# Shaping a minibinder against a DUF4240 protein

The target is a DUF4240 domain-containing protein from Trichosporonaceae.

Target sequence: MTVTIIPPVTKDDFWATLESAWHGIEDDGARARLVDATLPHSEREEAAQHLGSNGLIDKMLANLKALLLPYSSERLHEWDTHLERAQYDIDREDVHEALDGSDDGFLYNRGFVVACGKKYYDAVNKEPGTYGLCDFDAEEMCYFPMHLWNEKTGEYPDWPRSGISRESNSNAAGWS

Starting minibinder sequence: MIEYTEEEEEEIRELAIEAAEKLIALIKDEPEMGAAKYYAETAYDRFENGELDVEEIAGNLSTLNEFIEYVEEKKAQ

In silico complex, binder last:
Amino acid sequence: MTVTIIPPVTKDDFWATLESAWHGIEDDGARARLVDATLPHSEREEAAQHLGSNGLIDKMLANLKALLLPYSSERLHEWDTHLERAQYDIDREDVHEALDGSDDGFLYNRGFVVACGKKYYDAVNKEPGTYGLCDFDAEEMCYFPMHLWNEKTGEYPDWPRSGISRESNSNAAGWS
Amino acid sequence: MIEYTEEEEEEIRELAIEAAEKLIALIKDEPEMGAAKYYAETAYDRFENGELDVEEIAGNLSTLNEFIEYVEEKKAQ
Repeated sequence: MTVTIIPPVTKDDFWATLESAWHGIEDDGARARLVDATLPHSEREEAAQHLGSNGLIDKMLANLKALLLPYSSERLHEWDTHLERAQYDIDREDVHEALDGSDDGFLYNRGFVVACGKKYYDAVNKEPGTYGLCDFDAEEMCYFPMHLWNEKTGEYPDWPRSGISRESNSNAAGWS
Repeated sequence: MIEYTEEEEEEIRELAIEAAEKLIALIKDEPEMGAAKYYAETAYDRFENGELDVEEIAGNLSTLNEFIEYVEEKKAQ
């Protein structure tokens, strides 16, 4: 059999693509400070504020758009599925306590955690009480592949449901 | 689940390295392709240092090929 199997987007490739979108964006070491547990919490918060207030996440999303633009619908859907899984996996009460003082913004708070990259994501996922920074959001990150498809084609995608949801409280095992 | 023989793993690794090298060469003079170039350079290093299993390498290879097709189509216009 001639193997024409196109491997799906892997979880590793999802994070590698996102990290590549940060390339060339000068952040004054802010992303590294997010995960530096030796720093006072206020300095880690100032780093997160720097990333948001100076439009650095928006610059990263512009690079990400360029990286994902060549993707077929199927591969963009696979990339979005990893994004959804990443958000789903941190949809938990302990993460909520660390990131959000209200329920309204928790999706966007988790969007910020993903947008800042794998290192911060892994730190928050594993030790949210130690690493989580409260009230930072990245709304545009949360559904970025769907917005990109709409921009490219004029229509939102009709991708099949993955079986999970990135929306807050959807991960039943994470809430009491 | 895809299982690969040792021969298939070696072939996938070789193809992935070749794809990364090809993409880097294709876009070396394209300043707007900096993120894609970084992706390819980083993937190349990770292929060589043993960081990735064969399924991850195959996924990267597929992404690299999609970039290559895109760039080649753009240059042909």

Every structure and effect described here is a computed prediction, with nothing measured in a lab.

## Helices 2 and 3

What happens if we change the binder's Tyr38 to Asn, in helix 2? Predicted binding is much weaker. The tyrosine rests against target Ser20 and His23, while asparagine hydrogen bonds to both and stays packed against only His23. The new bonds apparently cannot make up for losing a broad aromatic surface.

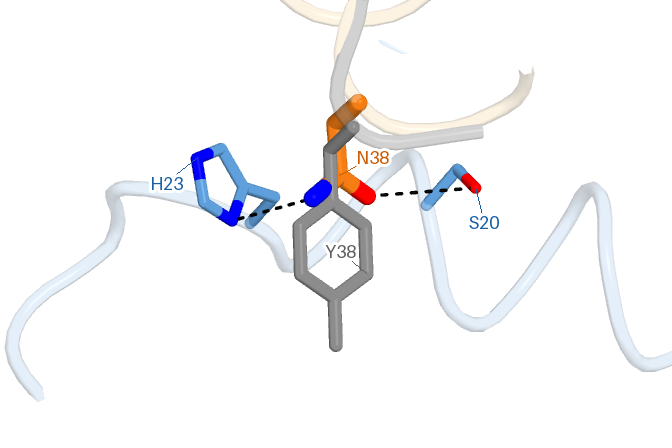
Tyr38 to Asn beside target Ser20 and His23, with the old side chain gray, the new one orange and target residues blue. In every panel, a dashed line is a polar contact in that particular model; the text counts only contacts that most of the models share.

How does helix 3 take Glu55 to Tyr, Ala58 to Val, Gly59 to Gln and Ser62 to Gln together? The variant is predicted to bind far worse and cannot be placed reliably on the target. Originally, Ala58 meets target Pro7 and Ser62 hydrogen bonds to target Arg75. All four replacements are larger, so crowding is plausible, though no single change can be blamed.

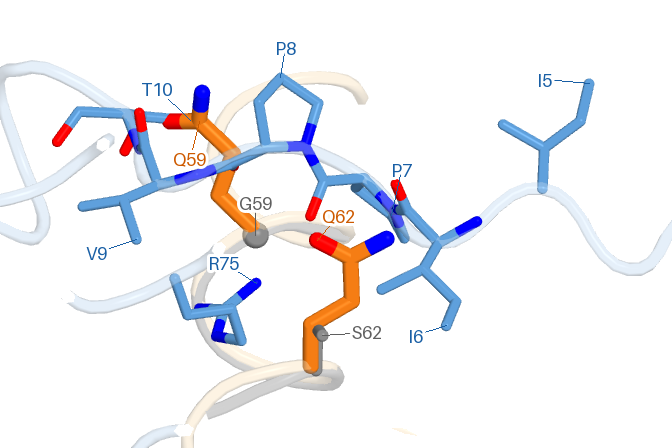
Gly59 to Gln and Ser62 to Gln, laid onto the earlier pose beside target Ile5 through Thr10 and Arg75.

What about Tyr39 to Ser alone, in helix 2? The modelled interaction gets much weaker, leaving no dependable bound structure. Tyr39 hydrogen bonds to target Asp13 and lies against both Asp13 and Ala16. Serine keeps a hydroxyl but is probably too short to do either job.

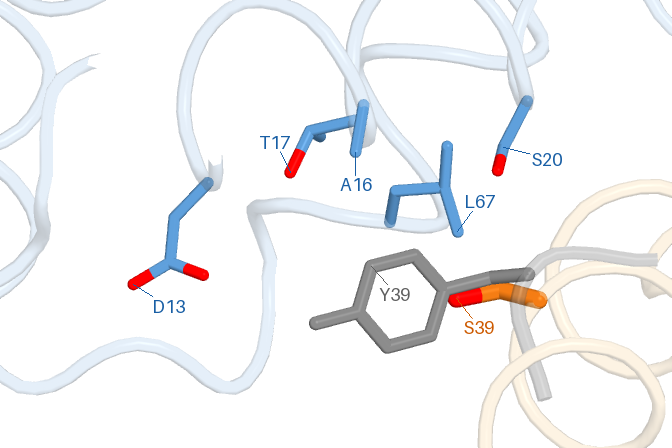
Tyr39 to Ser among target Asp13, Ala16, Thr17, Ser20 and Leu67.

What does Phe67 to Ile do in helix 3? It is predicted to strengthen binding, and this variant becomes the parent sequence, on which further changes are made. Phenylalanine touches target Leu67, Pro70 and Tyr71, whereas isoleucine keeps only Pro70. The contacts do not explain the gain, though a smaller hydrophobic side chain may settle more easily here.

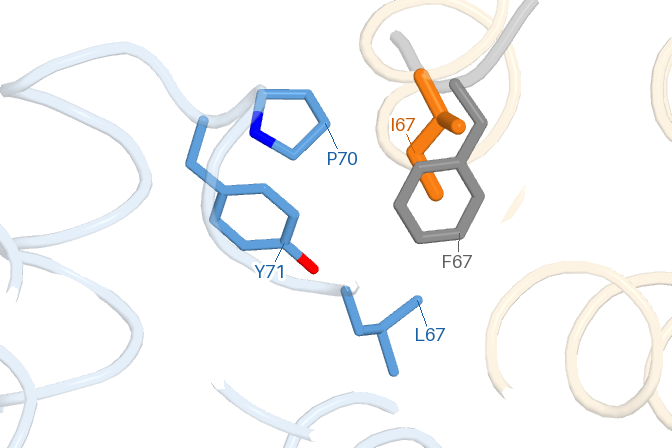
Phe67 to Ile beside target Leu67, Pro70 and Tyr71.

## Around the target's Asp12 and Asp13

What if Ala36 to Ile and Tyr39 to Met in helix 2 join Glu56 to Ser and Ala58 to Glu in helix 3? Predicted binding is far weaker, and the binder's position becomes uncertain. Methionine cannot reproduce the tyrosine's hydrogen bond to target Asp13, and position 58 brings a charge to where alanine met target Pro7. Either could contribute.

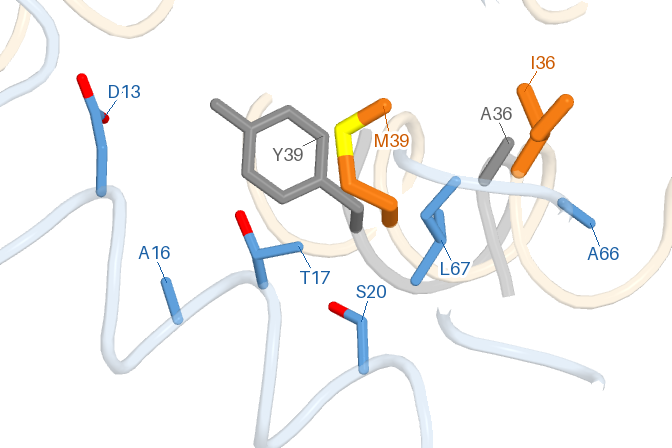
Tyr39 to Met and Ala36 to Ile near target Asp13, Ala16, Thr17 and Leu67.

How do Tyr39 to Leu and Glu56 to Leu fare as a pair? They are predicted to weaken binding greatly, with no trustworthy complex. Glu56 sits close to target Asp12, so leucine should remove some charge repulsion. Any such relief seems outweighed, perhaps by losing the tyrosine's hold on target Asp13, Ala16 and Thr17.

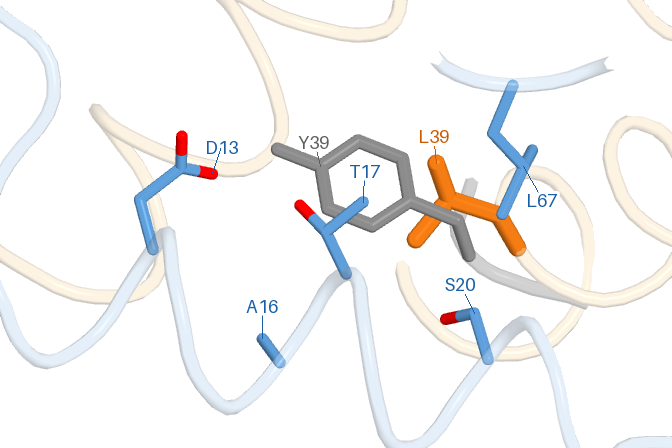
Tyr39 to Leu with target Asp13, Ala16, Thr17, Ser20 and Leu67.

And Glu56 to Phe, together with Glu11 to Asp in helix 1? This variant is predicted to bind more weakly. Phe56 lies against target Thr10 and Asp12, Asp11 settles against target Met1, and the binder's Tyr4 and Glu8 gain hydrogen bonds to the target's N-terminal stretch. These added contacts do not account for the decline, although covering a charged aspartate with a nonpolar ring may carry a cost.

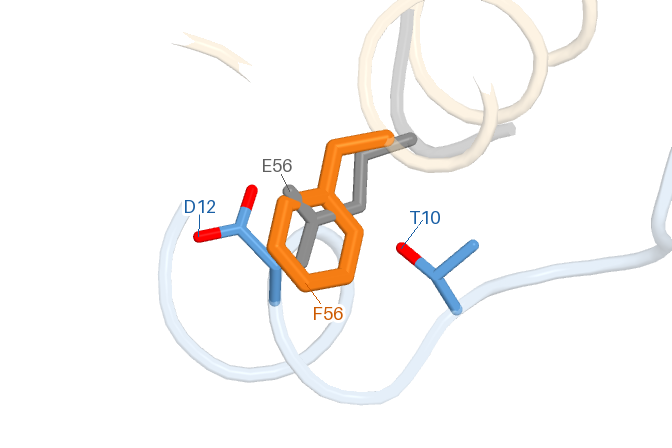
Glu56 to Phe next to target Thr10 and Asp12.

What comes of combining Tyr39 to Ile, Ala58 to Leu, Glu66 to Leu and Ile67 to Val? The modelled interaction gets far weaker, and no convincing arrangement emerges. In the parent sequence, Glu66 of helix 3 forms a salt bridge with target Arg75 and hydrogen bonds to target Ser72. Leucine can do neither, but Tyr39 is also gone, so the causes cannot be separated.

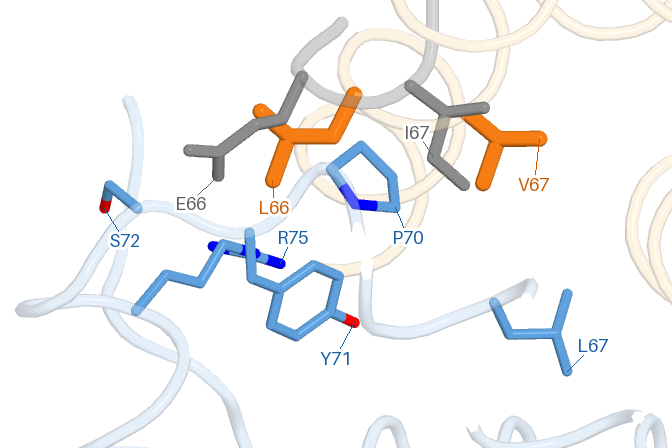
Glu66 to Leu and Ile67 to Val beside target Leu67, Pro70, Tyr71, Ser72 and Arg75.

What follows from Glu32 to Arg and Leu52 to Phe in the binder's loops, plus Arg46 to Glu and Asn60 to Glu in its helices? The variant is predicted to bind much worse, without a settled position on the target. Arg46 in helix 2 had formed a salt bridge with target Asp12, while Asn60 grazed Asp12 and Asp13. Glutamates at both positions would likely repel this acidic pair.

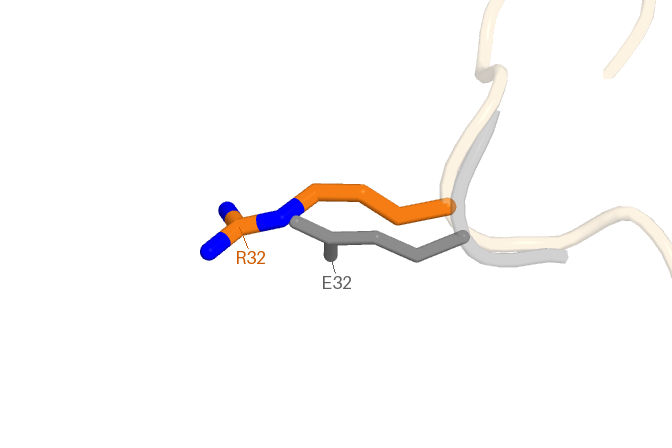
Glu32 to Arg, with the variant laid onto the earlier pose.

## Along the target's helices and the Pro70 loop

What is the effect of Ala35 to Trp in helix 2 alongside Ile67 to Met? Predicted binding is much weaker. Where alanine only brushed the surface, tryptophan presses against target Asn63, Ala66 and Leu67, and binder position 67 trades target Pro70 for Leu67. The binder's Glu66 also loses a hydrogen bond to target Ser72, suggesting that the bulky ring may shift the fit.

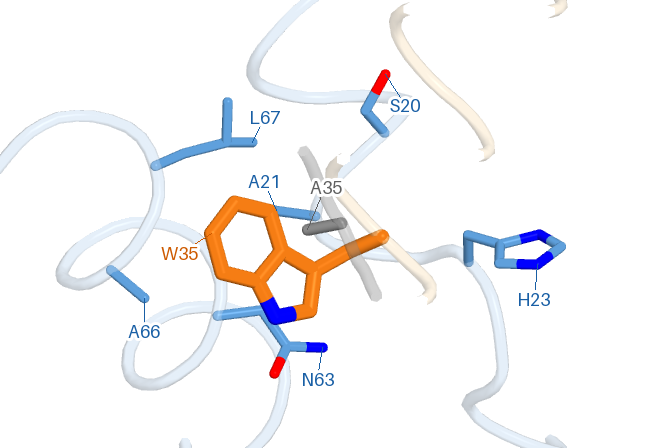
Ala35 to Trp among target Ser20, Ala21, His23, Asn63, Ala66 and Leu67.

How about Tyr38 to Trp, with Glu32 to Asp in the nearby loop? Predicted binding is essentially unchanged, so the parent sequence stays. Tryptophan covers target Ser20 and His23 as tyrosine did, and position 32 still only skims target Ala66. Set beside the asparagine result, this suggests that an aromatic face is what matters at position 38.

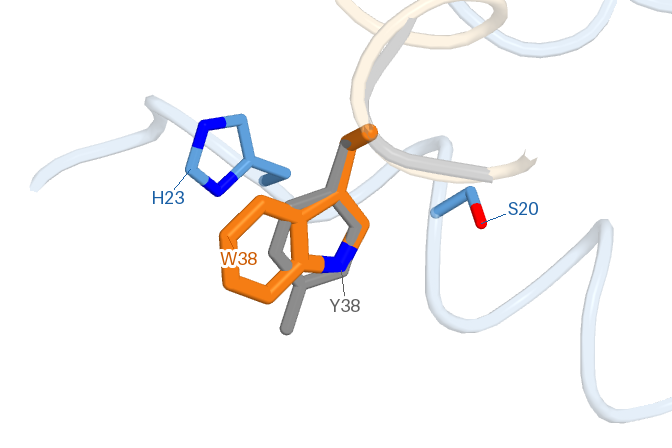
Tyr38 to Trp against target Ser20 and His23.

Where does Tyr70 to Glu, further along helix 3, lead? The modelled interaction gets weaker. Both side chains touch target Pro70, but the binder's Ile67 loses its own contact with that proline, and Glu66 drops a hydrogen bond to target Ser72. Aromatic rings stack well on proline, and a charged glutamate is probably a poorer partner.

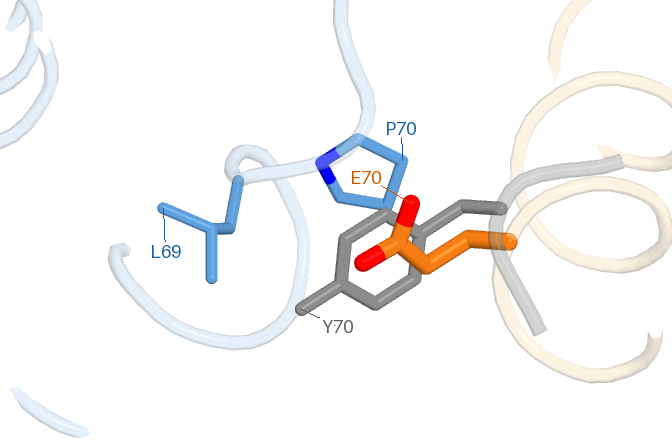
Tyr70 to Glu beside target Leu69 and Pro70.

What do Ala35 to Phe, Asn60 to Asp, Ser62 to Ala and Glu66 to Gln do together? They are predicted to weaken binding sharply, leaving the bound geometry unresolved. The changes at 62 and 66 remove the hydroxyl and the negative charge that engaged target Arg75. Asp60 also adds an acid near target Asp12 and Asp13, and Phe35 adds bulk, so there are several suspects.

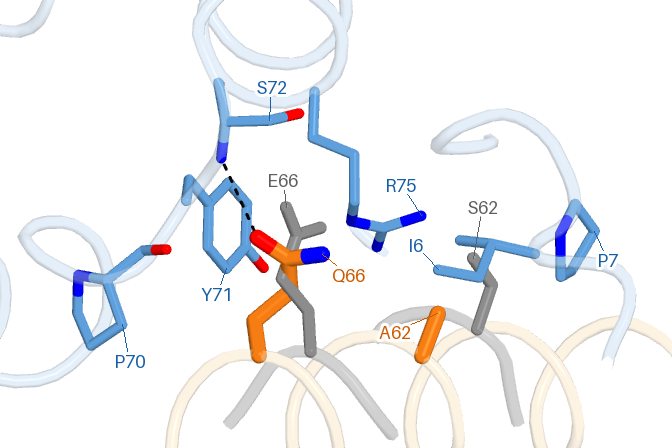
Glu66 to Gln and Ser62 to Ala near target Ile6, Tyr71, Ser72 and Arg75.

## The middle of helix 3 and its neighbors

What happens with Asn60 to His in helix 3 and Ile17 to Leu in helix 1? The variant is predicted to bind more tightly and becomes the parent sequence. Asparagine scarcely reached the acidic pair, while histidine hydrogen bonds to target Asp12 and leans on Asp13. Position 17 has no lasting target contact before or after, making histidine the likelier contributor, though the two are not tested separately.

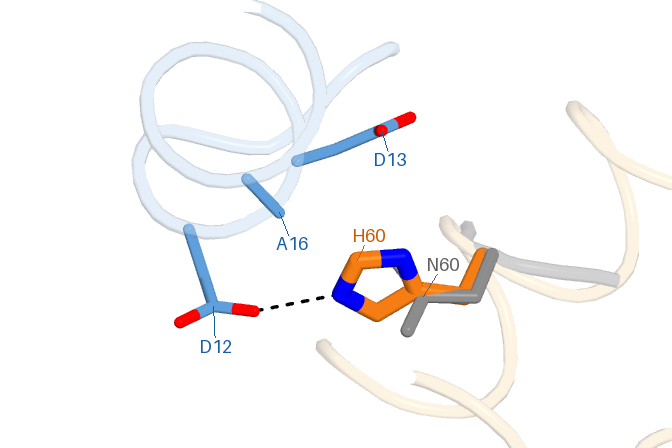
Asn60 to His with target Asp12, Asp13 and Ala16.

How does helix 3 respond to Gly59 to Ser, Ser62 to Ile, Asn65 to Gln and Ile67 to Met? The modelled interaction gets stronger, and all four changes enter the parent sequence. Where glycine made only glancing contact, Ser59 hydrogen bonds to target Asp13 and the backbone of Thr10, while its own backbone bonds to target Arg75. Ile62 exchanges a hydrogen bond for packing against target Ile6 and Arg75. Met67 spans target Leu67 and Pro70, and Gln65 makes no steady contact.

A small polar residue with hydrophobic neighbors seems to suit this surface, but the credit belongs to the group. Methionine's presence here also points to Trp35 as the likelier problem in their earlier pairing.

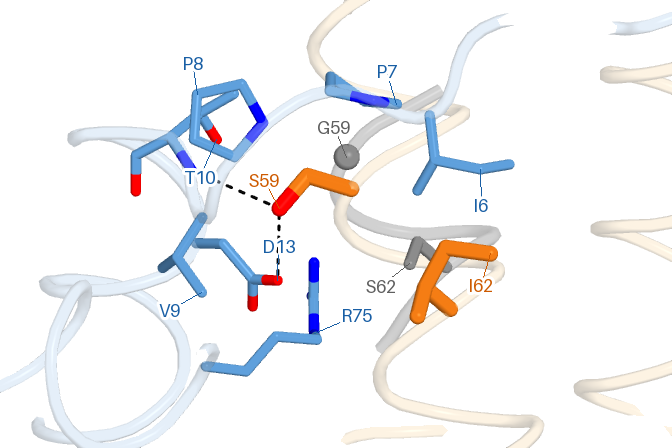
Gly59 to Ser and Ser62 to Ile beside target Ile6, Thr10, Asp13 and Arg75.

What do Ala36 to Ser and Glu55 to Arg bring? Predicted binding stays about level, and neither change is kept. Position 36 still only grazes target Leu67, as position 55 does Pro7 and Thr10, though the binder's Glu56 stops packing against Thr10. Such light contact may be why even a charge reversal is tolerated.

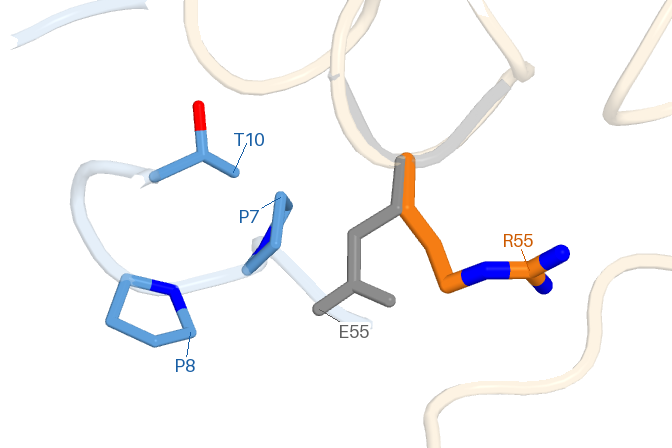
Glu55 to Arg near target Pro7, Pro8 and Thr10.

What about Glu8 to Asp, Ala35 to Phe, Ala58 to Ser and Thr63 to Ile, spread over all three helices? This variant is predicted to bind far more weakly. Ile63 still touches target Tyr71 but lacks threonine's hydrogen bonds to target Asp13 and Arg75. The shorter Asp8 lets go of target Thr2 and Val3, while Phe35 adds contact with target Ala66 and Ser58 stays on Pro7. Lost hydrogen bonds, a looser hold on the target's N terminus and bulk at 35 could all play a part.

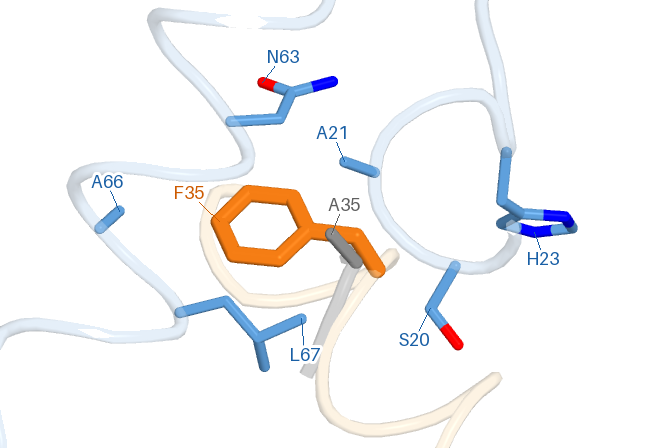
Ala35 to Phe among target Ser20, Ala21, His23, Asn63, Ala66 and Leu67.

## The whole interface

The best design carries Ile17 to Leu, Gly59 to Ser, Asn60 to His, Ser62 to Ile, Asn65 to Gln and Phe67 to Met. It is predicted to bind far better than the start, with a confidently modelled interface.

Final sequence: MIEYTEEEEEEIRELALEAAEKLIALIKDEPEMGAAKYYAETAYDRFENGELDVEEIASHLITLQEMIEYVEEKKAQ

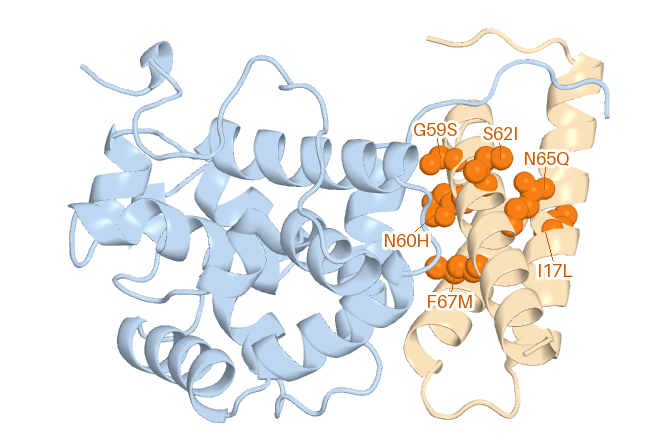
The final complex, with the target pale blue, the binder pale orange and side chains that differ from the start as orange spheres.

The predictions favor a binder that surrounds target Asp12 and Asp13 with hydrogen bond donors and positive charge, supplied by Tyr39, Arg46, Ser59, His60 and Thr63. They also favor keeping an acid at binder position 66 for target Arg75 and Ser72. Around this polar center, aromatic rings at 38 and 70 cover target His23 and Pro70, and nonaromatic hydrophobic side chains at 62 and 67 meet target Ile6 and the Leu67 and Pro70 patch. The binder's N-terminal residues and helix 1 hold the target's N terminus.

The clearest things to avoid, because single changes isolate them, are giving up the rings at 38, 39 and 70 for smaller polar or charged side chains. With less certainty, the combined variants argue against large aromatics at 35, acids at 46 and 60, and nonpolar replacements for Thr63 or Glu66.